Editing a minibinder against dynein axonemal light chain 1

The target was dynein axonemal light chain 1 from Endopterygota, and the starting design was a helical minibinder of 66 residues. Every structure and binding outcome here was computed, and nothing was measured.

Target sequence: MSKPTTLKDALAKWEDRNKQPAATATEIGLQFQYPPIEKMDPILNSLTECQKLSLSSNMIEKITGISGMKNLKVLSLARNNLKTLNGIEPLADTLEELWVSYNNIEKTKPLESMKALRVFYISFNMIKDWTEFMRMGVPPNLSEITFVGNPLNENMDQSAFTAEAVRRLPNMKKLDGEPVIR

Starting design: NKEELAKLLLEKFKDDPIGAFNAVEERFGENAEDVLRYMLEYLKNKKEKSKQEKRIILAIKEFLGV

The binder began with three helices against the target's loops and strands. Helix 2 met target R79, Y102 and F124, while helix 3 and the loop before it lay against target Q31, F32 and Y34. Helix 4 reached from target Y121 to F32, hydrogen bonding to several serines along the way. Each mutant below was made from the running best and compared with it, and all edits were to the binder.

1. F63D put an acid in place of a helix 4 ring that packed against target F32, R79 and Y102 and made a backbone hydrogen bond to S57. Predicted binding was weaker, and the starting design stayed. The aspartate still touched F32, hydrogen bonded to S57 and formed a salt bridge with R79, but it no longer reached Y102. The new charge pair probably could not repay the loss of nonpolar bulk between two aromatic rings.

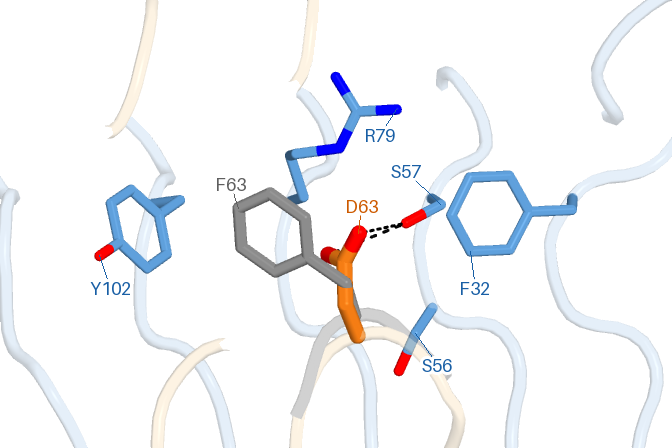
F63D among target F32, S56, S57, R79 and Y102, with the old side chain in gray, the new one in orange and target residues in blue. The close-ups each come from a single predicted structure, whose polar contacts are dashed; only those that persist from model to model count as bonds in the text.

2. E30I/L36P changed a loop glutamate resting on target Y34 and a helix 3 leucine resting on target F32. The mutant was far inferior by the score and was dropped. It had no reliable placement on the target, so its contacts could not be read. Proline lacks the backbone NH that a helix needs, making L36P a natural suspect, though E30I may have contributed.

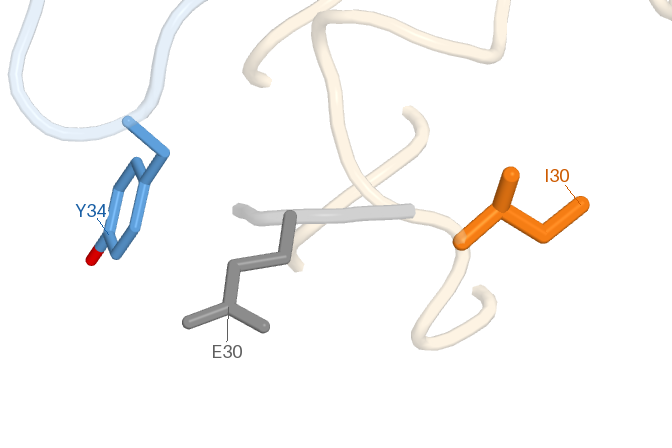
E30I beside target Y34, with the mutant overlaid on the earlier design's pose.

3. I18Q/F21A altered helix 2, where I18 lay against target Y102 and F21 only grazed target R79. This pair outperformed the starting design in silico and became the running best. Q18 kept the Y102 contact while packing against R79 and hydrogen bonding to it. A21 also settled against R79, and binder P17 left target F124. An amide can accept a hydrogen bond from arginine, and removing the ring may have made room, but the two effects were not separated.

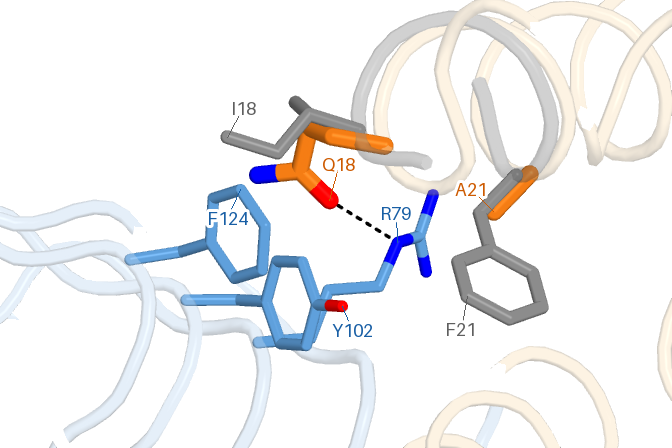
I18Q/F21A with target R79, Y102 and F124.

4. Q18E/E33N replaced that new glutamine, along with a helix 3 glutamate that hydrogen bonded to target Q31 and packed against Q31 and F32. The predicted effect was neutral, so the running best stood. E18 touched only Y102, forming no salt bridge with R79. N33 held on to Q31 but lost F32, and the backbone of binder L64 gained hydrogen bonds to target Q31 and S54. Gains and losses may have cancelled.

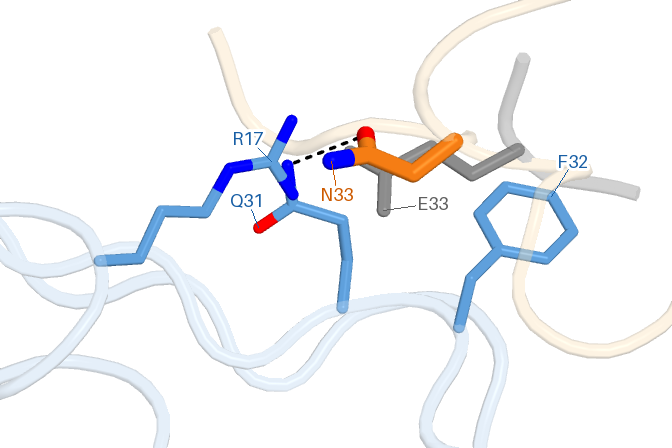
E33N with target R17, Q31 and F32.

5. E62R/F63M changed neighbors in helix 4. E62 hydrogen bonded to target S101, bonded through backbone to S56 and leaned on Y121, while F63 sat among target F32, R79 and Y102. The pair was predicted to destabilize the complex greatly and was discarded. No dependable pose emerged. Reversing a charge in a hydrogen-bonded site seemed the harsher change, but methionine's share was unknown.

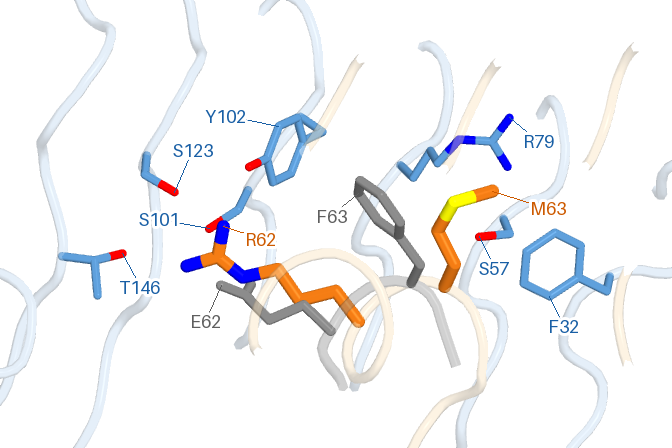
E62R/F63M overlaid on the earlier design's pose, with target F32, S57, R79, S101, Y102, S123 and T146.

6. L36I swapped the leucine against target F32 for its isomer. Predicted binding was stronger, and the edit was carried forward. I36 packed against the same ring, binder A32 lost its contact with it, and binder L64 gained a backbone hydrogen bond to target S54. Branching closer to the backbone may have subtly changed how the helices sat, although the contacts did not fully explain the gain.

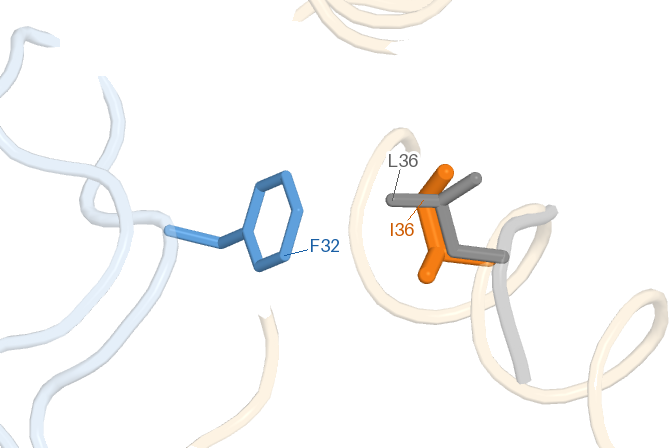
L36I beside target F32.

7. N22E/F63I replaced a helix 2 asparagine hydrogen bonded to target R79 and the ring lodged among target F32, R79 and Y102. The mutant was level with the running best by the score and was not kept. E22 hardly reached R79, whereas I63 preserved all the ring's contacts. Binder Q18 and A59 lost target Y102, while binder A32, K51 and L58 picked up target F32, E178 and Y121, respectively. Set beside F63D, this suggested that position 63 needed hydrophobic bulk more than aromaticity.

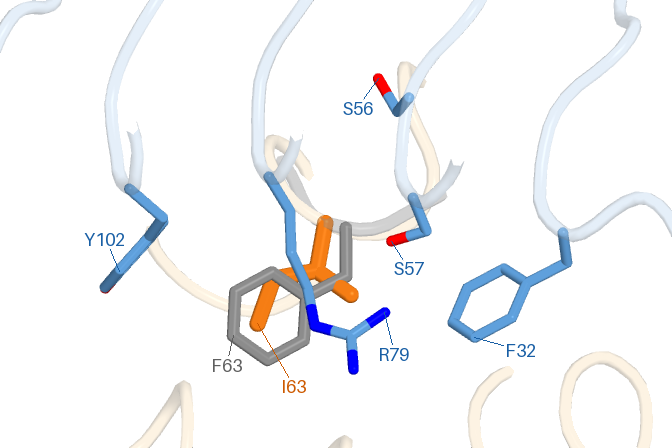
F63I among target F32, S56, S57, R79 and Y102.

8. N22M/E33L put nonpolar side chains at two hydrogen-bonding positions, N22 facing target R79 and E33 facing target Q31 and F32. The predicted effect was strongly negative, and both edits were left behind. The binder could not be placed with confidence. Unlike the earlier asparagine at 33, leucine had no side-chain group to bond with Q31, a possible cause that this pair could not isolate.

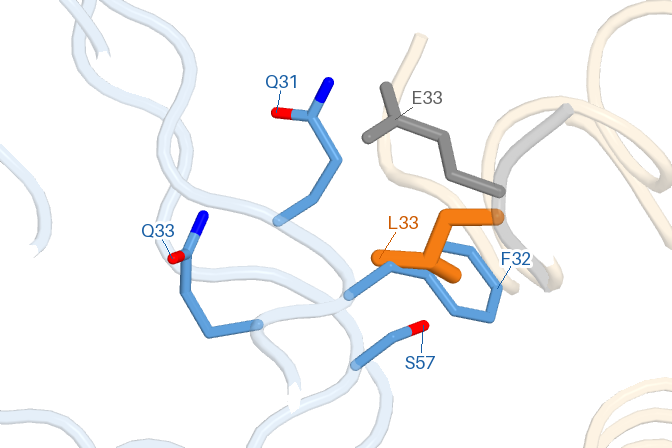
E33L overlaid on the earlier design's pose, with target Q31, F32, Q33 and S57.

9. N22H/I36A exchanged the asparagine bonded to target R79 for histidine and trimmed the isoleucine on target F32. It underperformed the running best by a wide margin in silico and was rejected. The binder shifted, leaving A36 without a steady contact and H22 just brushing target Y102. Binder Q18 moved from R79 and Y102 to target F124, binder K51 formed a salt bridge with target E178, and binder L58 met target Y121. Lost packing on F32, the bulkier histidine or both may have unseated the original pose.

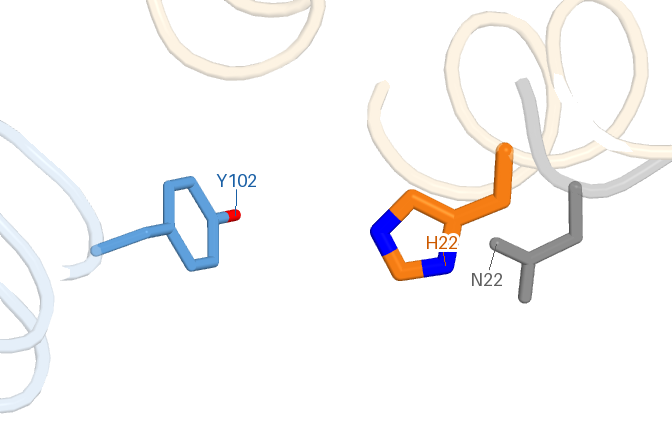
N22H near target Y102, with the old binder overlaid on the new pose.

10. E25I/G65V changed a helix 2 glutamate that packed against target F32 and formed a salt bridge with R79, plus a tail glycine that skimmed target K52, S54, S56, S76 and W99. Predicted binding was much weaker, so the running best remained. Yet there was new packing: I25 touched F32 and Y34, V65 touched S54, S76 and W99, and binder E62 also reached W99. The salt bridge was gone, as was binder L64's backbone bond to S54. Those polar links may have been worth more than the added surface, and valine may have crowded the tail.

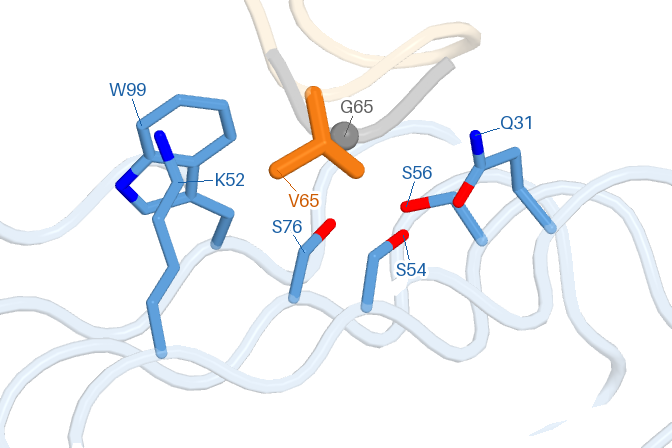
G65V with target Q31, K52, S54, S56, S76 and W99.

11. P17N/E62D replaced a proline in marginal contact with target Y102 and shortened the glutamate that engaged target S56, S101 and Y121. By the score this mutant was far inferior, and it went no further. It yielded no trustworthy pose. Aspartate kept the charge, so reach may have mattered at 62, although losing a rigid proline at the start of helix 2 could also have been responsible.

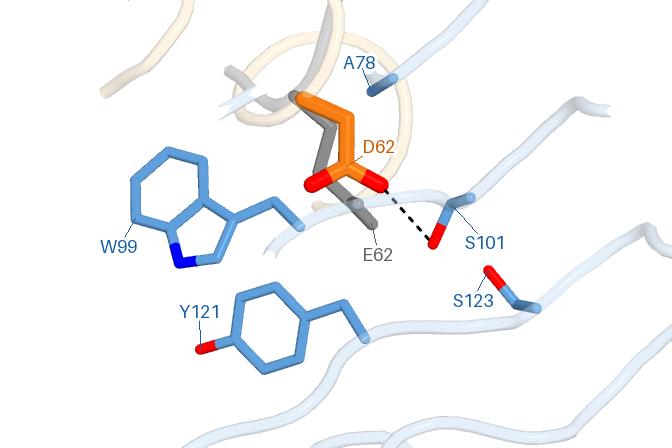
E62D with target A78, W99, S101, Y121 and S123.

12. E30L/E33A removed two acids, one lying against target Y34 and the other bonded to target Q31 beside F32. The edits were predicted to destabilize the complex severely and were not adopted. The binder's position was left uncertain. The result echoed both earlier mutants with a nonpolar residue at 30 or 33, hinting that this edge preferred polar side chains, but each of those also carried a second edit.

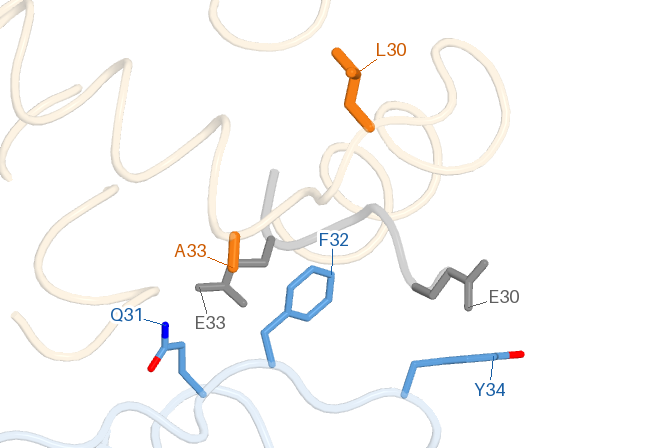
E30L/E33A with target Q31, F32 and Y34.

13. I56M/L58F changed two helix 4 residues, neither of which had a steady target contact in the running best. The predicted effect was positive, and both were carried forward. M56 still made no lasting contact, but F58 packed against target Y121 and T146. The larger ring plausibly bridged a gap that leucine spanned only in some designs, though an indirect contribution from M56 could not be excluded.

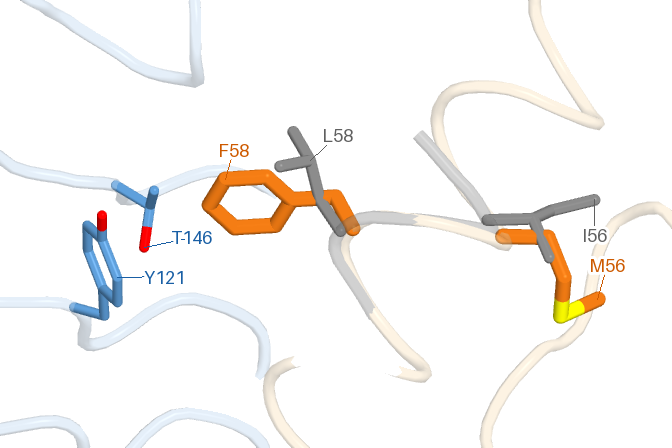
I56M/L58F with target Y121 and T146.

14. N22L, on its own, replaced the asparagine hydrogen bonded to target R79. Predicted binding was essentially unchanged, and the asparagine was retained. Leucine made only glancing contact with R79, so that hydrogen bond appeared dispensable, perhaps because binder Q18 and E25 already engaged the arginine. Its loss alone was therefore unlikely to explain the large drops with N22M/E33L and N22H/I36A.

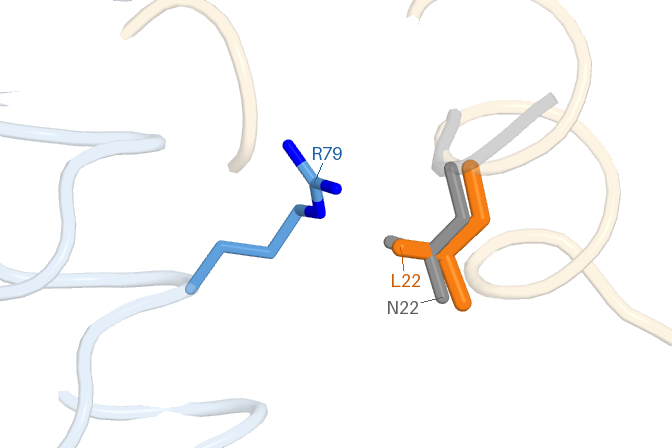
N22L beside target R79.

15. Q18Y/V66M changed the glutamine that bonded to target R79 and packed against R79 and Y102, together with the terminal valine, which lightly touched target K52 and W99. The mutant matched the running best in silico without displacing it. Y18 kept both packing contacts but lost the hydrogen bond, M66 remained peripheral, and binder L64 lost its backbone bond to target S54. As with Q18E, the hydrogen bond from position 18 seemed optional.

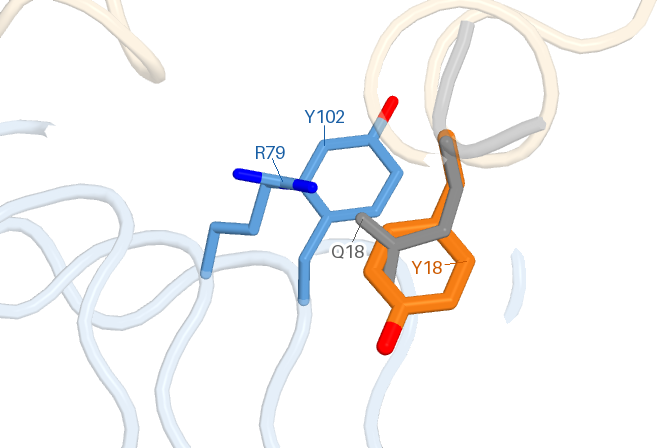
Q18Y with target R79 and Y102.

The best design overall was mutant 13, which carried I18Q/F21A/L36I/I56M/L58F. It was far superior to the start by the score, and its interface was predicted with confidence.

Final design: NKEELAKLLLEKFKDDPQGAANAVEERFGENAEDVIRYMLEYLKNKKEKSKQEKRMIFAIKEFLGV

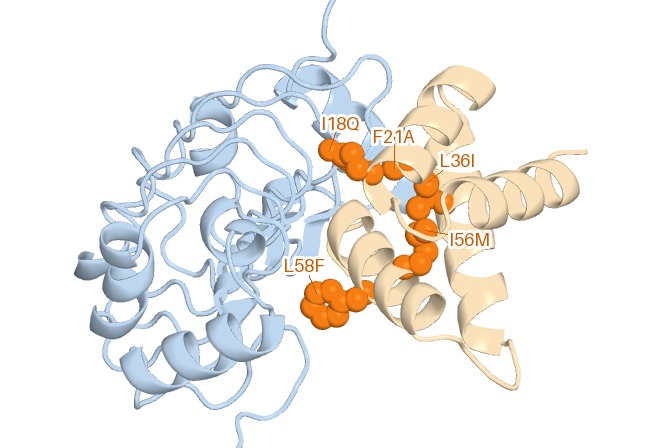
The final complex, with the target in pale blue, the binder in pale orange and side chains that differ from the start as orange spheres.

The predictions favored hydrophobic bulk against the target's aromatic residues. That meant phenylalanine or isoleucine at binder position 63, among target F32, R79 and Y102, and isoleucine at 36, against F32. Phenylalanine at 58, against target Y121 and T146, was favored in company with M56.

Around that packing, the predictions favored keeping polar partners: binder E25 for target R79, E62 for target S56 and S101, and glutamate or asparagine at 33 for target Q31. The best design also kept E30 on target Y34, and its L64 and G65 made backbone hydrogen bonds to target S54 and K52. Near R79, binder Q18 and A21 did well together, while positions 18 and 22 each accepted several side chains.

The clearest edit to avoid was aspartate at 63. The predictions also disfavored proline or alanine at 36, histidine at 22, nonpolar residues at 25, 30 or 33, arginine or aspartate at 62, and valine at 65, though these were seen only in double mutants and no one edit could be blamed.